Biochemist: What are we binding, and where? The target is a RelE/ParE-family toxin from Bacteroidota, the toxin half of a bacterial toxin–antitoxin pair.
Target sequence: MYSLNIRLLAKEDIQEIVDYYDEKVPTVTDKFLTALFSDIELLKKNPLLFEKKYRDTRVRFMKHFPFGVHYRLVNNKVEILAVLHTSRNPKIWEER
The binder is a nanobody, numbered sequentially along its chain.
Starting binder: EVQLVESGGGLVQAGGSLRLSCVASGITIGDNVMAWYRQPPGNERDWVATIGENIELYADSVKGRFTVSRDNAKNTLYLQMNSLEPEDTATYYCWDFTNKIWGQGTLVTVSS

Predicted complex (target, then binder):
């Protein structure tokens, strides 16, 4: 199992999503967090499971939520770079 | 047996502070993703805060007032609650995402 680092911009992405659900559909917040951290645990156990999408960055698309978890494997560490809505322009991904 | 036991609840006046504790036994909470939830009287359980390996998240209603933390040496999760309001009145529960277990709850009553 690899160690984890969630970068600042990814932390901000997650908090923004949680703020949205907590305001609009509070019962969904719990489900989103459970799904997100279950996916992060999967990435810590098997970070090579998903293919690279740009440079060394890989994306896990969440199964029941319209977000992708953008991450990189660096020196035995899973770095979470972003959590972005799947409809966002892919060029925005490349700037993270 | 795996248990989470909350404590630190009680009666407090509006504007006051409390610190809740959640002591784990039968597991090591370590870097587990842990959360605080609360259930106001007659209402559903609401998410309050989450702490992970290097992330802390807060519901909008508690940002700036509540702080989640943990002490791994004591195998204990904390919730520091400041500037308490009557709307914070609830039974507070801790939750372990990894082991999928709830604590028993501790009652917080905020009077005006």
């Amino acid at each position: 199992m690899y160690s984890l680092n969630i970068r600042l911009l990814a932390k901000e992405d997650i908090q923004e999503i949680v703020d949205y659900y907590d305001e609009k559909v509070p019962t969904v917040t719990d489900k989103f967090l459970t799904a997100l951290f279950s996916d992060i645990e999967l990435l810590k156990k098997n970070p090579l499971l998903f293919e690279k999408k740009y440079r060394d960055t890989r994306v896990r698309f969440m199964k029941h939520f319209p977000f992708g978890v953008h991450y990189r494997l660096v020196n035995n560490k899973v770095e979470i770079l972003a959590v972005l809505h799947t409809s966002r322009n892919p060029k925005i991904w490349e700037e993270r | 047996e795996v248990q989470l036991v909350e404590s630190g609840g009680g009666l407090v006046q509006a504007g006051g502070s409390l610190r809740l504790s959640c002591v784990a036994s039968g597991i090591t909470i370590g870097d587990n993703v842990m959360a605080w939830y609360r259930q106001p009287p007659g209402n559903e359980r609401d998410w309050v805060a989450t702490i992970g390996e290097n992330i802390e998240l807060y519901a909008d209603s508690v940002k700036g007032r509540f702080t989640v933390s943990r002490d791994n040496a004591k195998n204990t999760l904390y919730l520091q609650m400041n500037s308490l309001e009557p709307e914070d009145t609830a039974t507070y529960y801790c939750w372990d995402f990894t082991n999928k277990i709830w604590g028993q709850g501790t009652l917080v009553t905020v009077s005006s």

Structural biologist: The site is mostly helical. Target residues Ile14, Val18, Leu33, Phe37 and Ile40 form a greasy strip, edged by charged Lys11, Asp19, Asp22, Asp30, Glu41 and Lys44. Strand residues Leu4, Asn5 and Ile6 lie at one end. The binder's CDR2 covers much of this, helped by CDR1, CDR3 and framework residues. Structures and outcomes alike come from computation on the modelled interface; no experiment has tested them.

Biochemist: Step one changes two CDR2 residues, Asn54→Arg and Ala59→Leu. What happens?

Structural biologist: The variant is much less likely to bind, by the model, so the template stays as it is. In the template, Asn54 hydrogen-bonds to target Asn5 and to the backbone of Ile6, while its own backbone bonds to Lys11. Ala59 only grazes Asp22. With both swaps, the model finds no placement it trusts. Arg54 would bring positive charge towards Lys11, a likely problem, though the pair can't be separated.

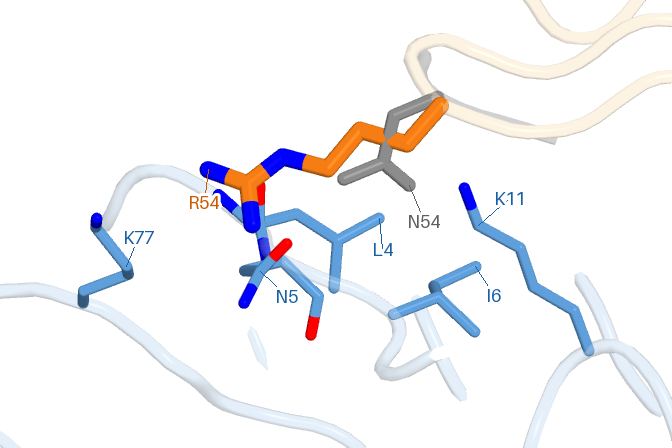
Asn54→Arg laid onto the earlier design's pose, near target Asn5, Ile6 and Lys11, with the old side chain gray, the new one orange and the target blue. Each close-up shows one of several predicted models, with close polar atoms joined by dashes; a bond that most other predictions lack is treated as absent in the text.

Biochemist: Next, also in CDR2: Ile55→Arg with Tyr58→His?

Structural biologist: Much less likely to bind, by the model; the template is unchanged. Ile55 sits against Ile6, Lys11, Ile14 and Phe37 of the target, and Tyr58 offers a backbone hydrogen bond to Gln15. Again, no reliable placement emerges for the double variant. A charged Arg55 probably suits those greasy neighbours poorly, and Lys11 is positive too.

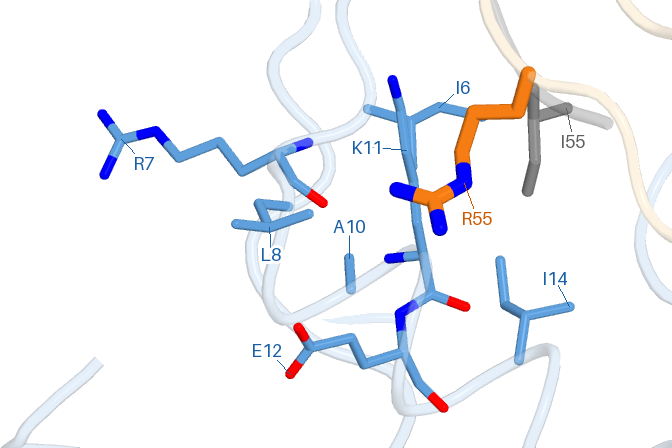
Ile55→Arg laid onto the earlier design's pose, near target Ile6, Lys11 and Ile14.

Biochemist: What about Gly52→Ala in CDR2 together with Phe97→Asp in CDR3?

Structural biologist: This variant is more likely to bind, by the model, and becomes the template. Gly52 has no steady contact, whereas Ala52 touches target Phe37. Phe97 lies against Leu33 and Thr34; Asp97 gives that up for a hydrogen bond to Thr34. A polar partner for Thr34 may help, but the two swaps arrive together, so neither earns the credit yet.

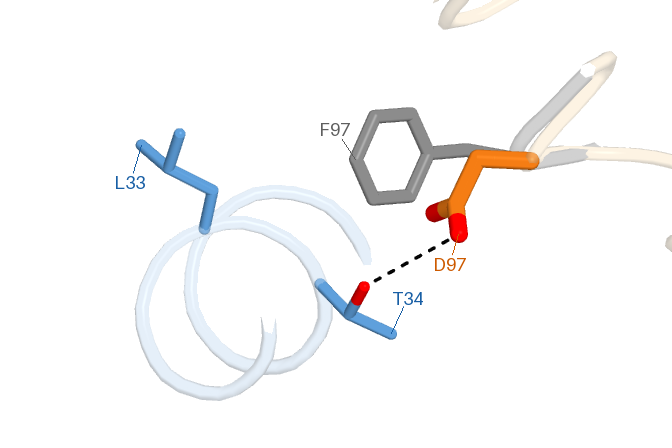
Phe97→Asp beside target Leu33 and Thr34.

Biochemist: With Ala52 and Asp97 in place, how does Val33→Met in CDR1 do?

Structural biologist: By the model, binding becomes more likely, and Met33 joins the template. This swap is alone, so the effect is its own. Val33 reaches only Phe37 on the target; Met33 touches Leu33, Thr34 and Phe37. The longer nonpolar side chain probably covers more of the greasy strip.

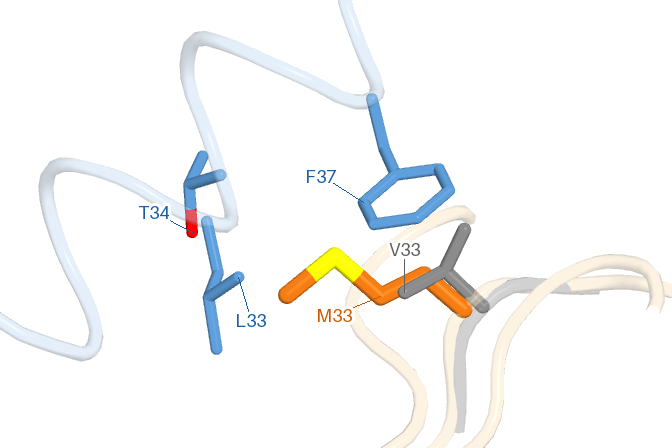
Val33→Met beside target Leu33, Thr34 and Phe37.

Biochemist: Then two CDR2 swaps that stay nonpolar, Ile55→Met and Leu57→Phe?

Structural biologist: About as likely to bind as before, by the model, so the template keeps Ile55 and Leu57. Met55 holds Lys11 and Ile14 but loses Ile6 and Phe37. Phe57 gains Phe37 and loses Gln15. Nearby, Asn54 drops its side-chain hydrogen bonds, while Lys63 gains a salt bridge with Asp22. Gains and losses may simply cancel.

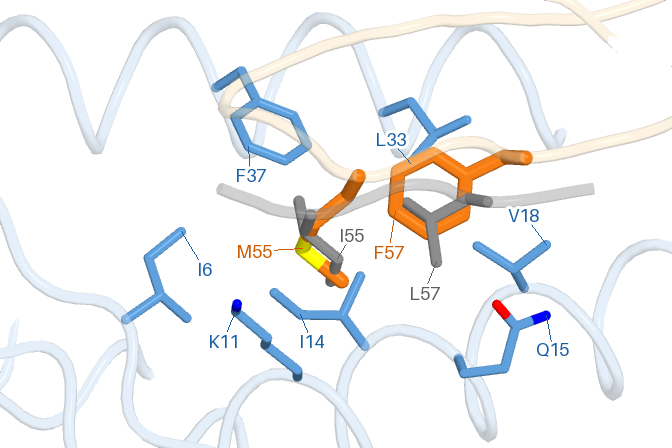
Ile55→Met and Leu57→Phe among target Ile6, Lys11, Ile14, Leu33 and Phe37.

Biochemist: Still in CDR2, what do Glu53→Tyr and Tyr58→Leu do?

Structural biologist: They make a variant that is more likely to bind, by the model, and both carry forward. Glu53 has a salt bridge with Lys44 but sits close to Glu41, which is also negative. Tyr53 gives up the salt bridge, hydrogen-bonds to Glu41 and covers Leu4, Phe37, Ile40 and Lys44. Losing the like-charge clash probably helps. Position 58 only grazes Gln15 and Val18 before and after, so its share is unclear.

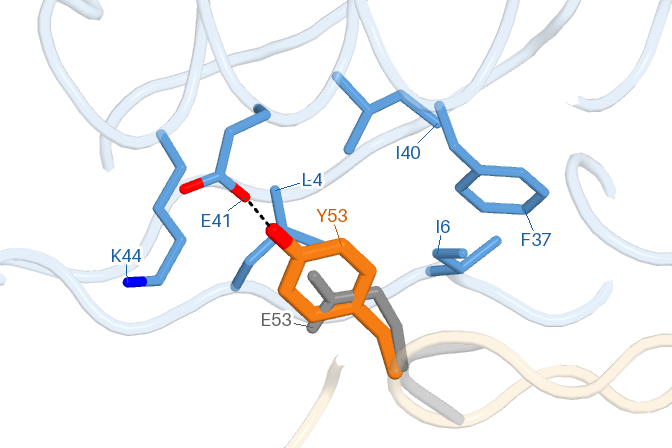
Glu53→Tyr near target Leu4, Phe37, Ile40, Glu41 and Lys44.

Biochemist: Now the template has Tyr53 and Leu58. Try Tyr53→Arg with Ala59→Glu?

Structural biologist: The model makes this one much less likely to bind, and the template stands. It can't place the variant with confidence, so there are no new contacts to read. Charge offers a plausible reason: Arg53 would face Lys44, and Glu59 would approach Asp22. Which swap matters more is unknown.

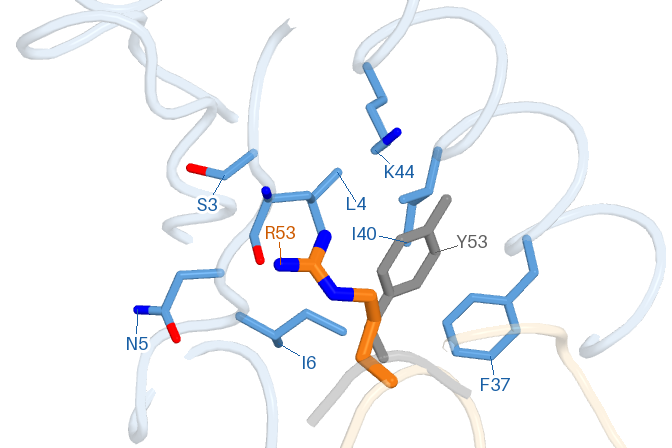
Tyr53→Arg laid onto the earlier design's pose, near target Leu4, Phe37, Ile40 and Lys44.

Biochemist: And Leu57→Ile plus Ala59→Tyr?

Structural biologist: Less likely to bind, by the model; neither swap is kept. Ile57 still touches Ile14, Val18 and Leu33, trading Gln15 for Phe37. Tyr59 now rests against Asp22, but Thr50 loses its contact with Leu33. These contacts don't clearly explain the drop.

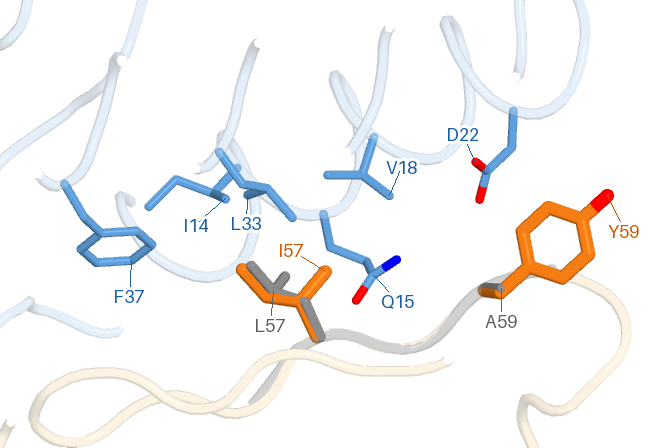
Leu57→Ile and Ala59→Tyr near target Ile14, Val18, Asp22, Leu33 and Phe37.

Biochemist: Suppose CDR2 takes Thr50→Ile and Tyr53→Asp?

Structural biologist: Then the binder is much less likely to bind, by the model, and the template holds. Ile50 still touches Leu33. Asp53 keeps Leu4 and forms a salt bridge with Lys44, but loses Phe37, Ile40 and Glu41. Asp97 also loses its hydrogen bond to Thr34. A short, charged side chain probably can't replace Tyr53's broad cover, though Ile50 may contribute.

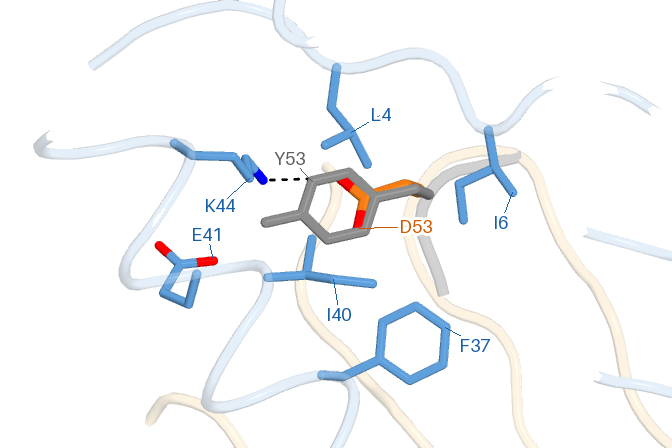
Tyr53→Asp near target Leu4, Phe37, Ile40, Glu41 and Lys44.

Biochemist: One swap by itself this time, Ala52→Val?

Structural biologist: It is less likely to bind, by the model, so Ala52 stays. Val52 still touches Phe37, but its neighbours change: Tyr53 loses its packing on Ile40 and Lys44, and Asn54 exchanges its hydrogen bond to Asn5 for one to Lys11. The extra bulk may disturb those better-placed side chains.

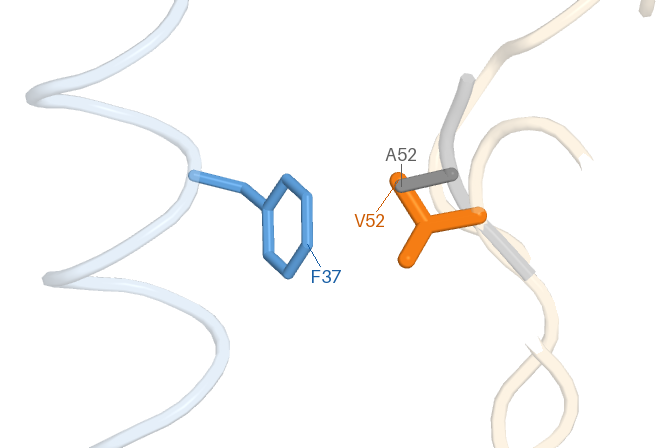
Ala52→Val beside target Phe37.

Biochemist: Asn54→Glu with Ala59→Ser?

Structural biologist: By the model, that pair is less likely to bind; the template is unchanged. Glu54 gains a salt bridge with Lys11, but the hydrogen bonds to Asn5 and Ile6 go, as does the backbone one to Lys11. Ser59 grazes Asp22 much as Ala59 does. The new charge pairing apparently doesn't repay the lost polar contacts.

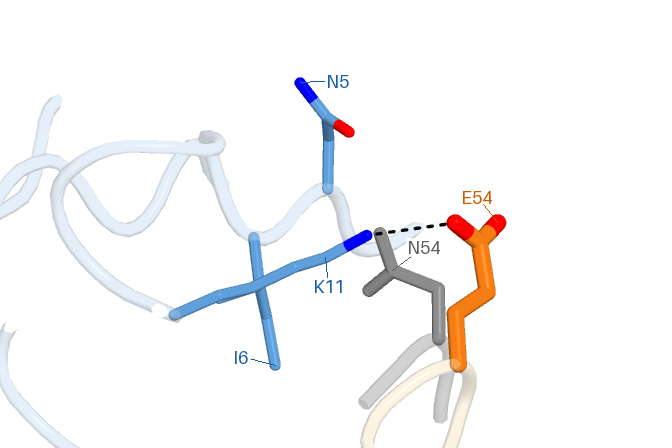
Asn54→Glu near target Asn5, Ile6 and Lys11.

Biochemist: And if position 54 becomes small while 56 becomes large, Asn54→Ala with Glu56→Trp?

Structural biologist: Binding is much less likely, by the model, and both swaps are dropped. Ala54 has no steady target contact, so every hydrogen bond made by Asn54 is gone. Trp56 only skims Lys11 and Gln15, and Ile55 loses Ile14. Ala54 can't make side-chain hydrogen bonds, a likely part of the cost, but Trp56 may add its own.

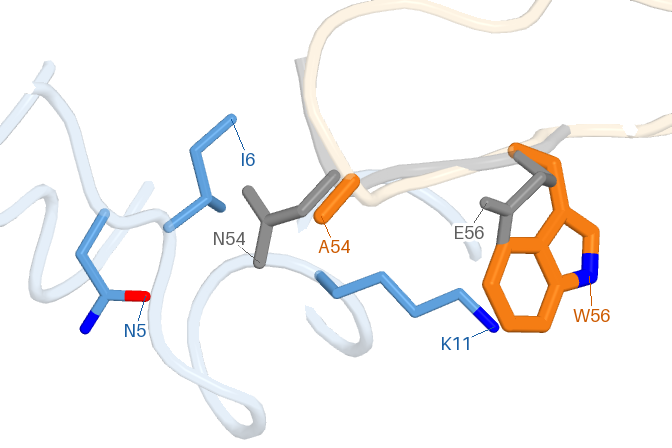
Asn54→Ala and Glu56→Trp near target Asn5, Ile6 and Lys11.

Biochemist: How about Met33→Leu in CDR1 and Leu57→Ile in CDR2?

Structural biologist: Less likely to bind, by the model, so Met33 and Leu57 remain. Leu33 of the binder touches only Phe37, losing the target's Leu33 and Thr34. Ile57 keeps Val18 and Leu33 but loses Ile14 and Gln15, and Asp97 loses its hydrogen bond to Thr34. Reduced nonpolar cover fits the result, without showing which swap costs more.

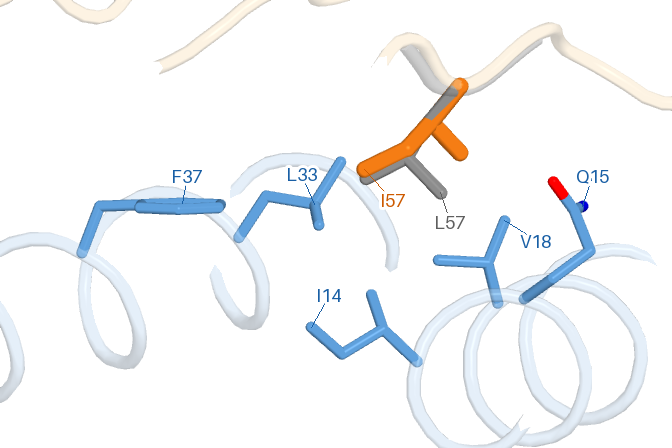
Leu57→Ile near target Ile14, Gln15, Val18, Leu33 and Phe37.

Biochemist: Ala52→Gly, alone?

Structural biologist: No real change in the likelihood of binding, by the model, and the template keeps Ala52. Gly52 only grazes Ile6 and Phe37, while Tyr53 picks up packing on Glu41 and Asn54 on Lys11. The methyl group seems to matter little here.

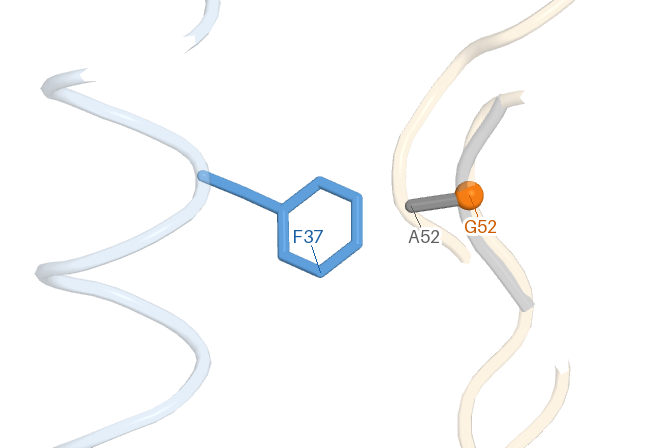
Ala52→Gly beside target Phe37.

Biochemist: Met33→Val together with Ile55→Leu?

Structural biologist: That is less likely to bind, by the model; the template stays put. Val33 is back to touching Phe37 alone. Leu55 meets the same four target residues as Ile55, yet Thr50 loses Leu33, Tyr53 loses Phe37 and Leu57 loses Val18. The shorter side chain at 33 is a plausible cause, given the earlier single swap there, but Leu55 isn't cleared.

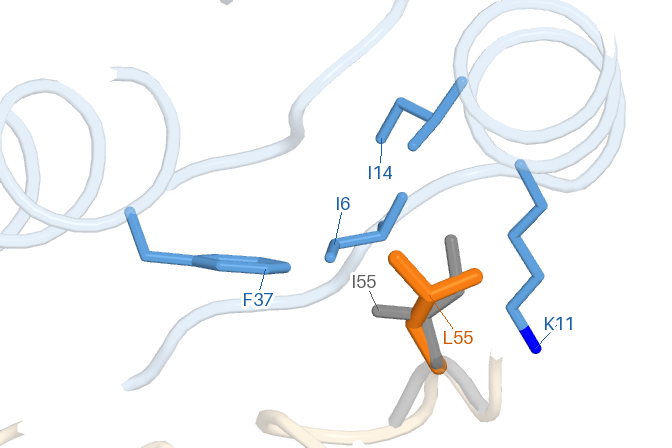
Ile55→Leu near target Ile6, Lys11, Ile14 and Phe37.

Biochemist: Finally, Tyr53→Asp with Ile55→Thr?

Structural biologist: The pair is much less likely to bind, by the model, and is not carried forward. Asp53 touches only Leu4. Thr55 merely grazes Ile6 and Lys11, and Asn54 loses its side-chain hydrogen bonds. Two smaller, more polar side chains probably leave the greasy strip poorly covered.

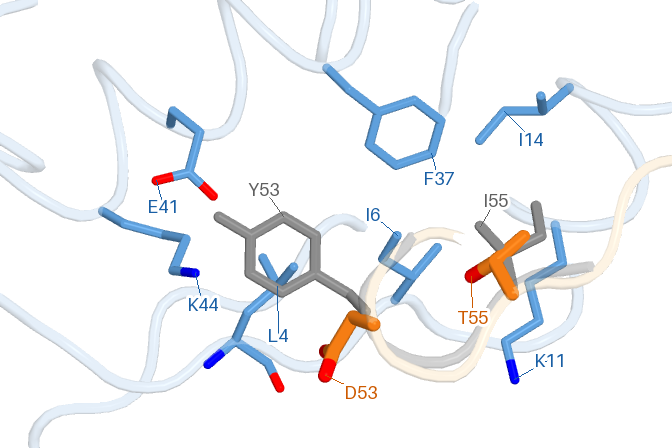
Tyr53→Asp and Ile55→Thr near target Leu4, Ile6, Ile14, Phe37, Glu41 and Lys44.

Biochemist: So which design finishes best?

Structural biologist: The template from the Glu53→Tyr step, carrying Met33, Ala52, Tyr53, Leu58 and Asp97. By the model, it is much more likely to bind than the starting binder.
Final binder: EVQLVESGGGLVQAGGSLRLSCVASGITIGDNMMAWYRQPPGNERDWVATIAYNIELLADSVKGRFTVSRDNAKNTLYLQMNSLEPEDTATYYCWDDTNKIWGQGTLVTVSS

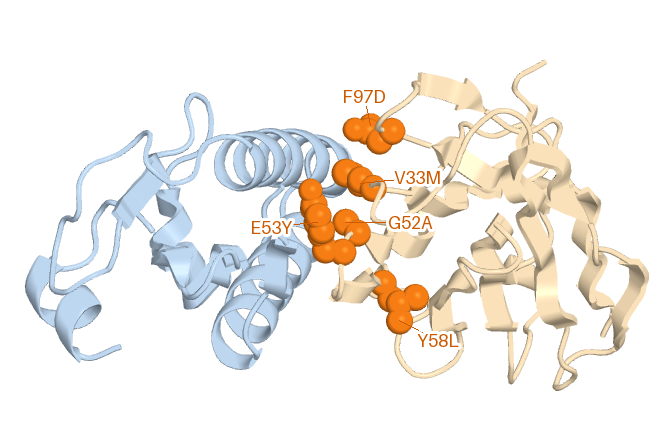
The whole final complex, with the target pale blue, the binder pale orange and the side chains that differ from the start as orange spheres.

Biochemist: What does this target want from a binder?

Structural biologist: The predictions favor a mostly nonpolar CDR2 surface with a few well-placed polar contacts. Position 33 wants a long, flexible nonpolar side chain: Met beats Val in a direct test, and Leu fares worse in a pair. Position 52 wants something small, with Gly and Ala about equal and Val worse.

At 53, Tyr is favored for covering Phe37 and Ile40 while bonding to Glu41; Arg and Asp both appear in much weaker pairs. Asn54 looks valuable for its hydrogen bonds, since Arg, Glu and Ala all come with losses, though always beside another swap. Positions 55 and 57 suit nonpolar side chains. Ile55 and Leu57 are the safe choices: Met55 with Phe57 is neutral, while the pairs containing Ile57 do worse.

Asp97 offers Thr34 a polar partner, but it arrives with Ala52, so its benefit is likely rather than isolated. Positions 58 and 59 remain unresolved. Above all, the predictions advise against placing positive charge near Lys11 or Lys44, and against giving up nonpolar cover over Phe37 for a small polar side chain.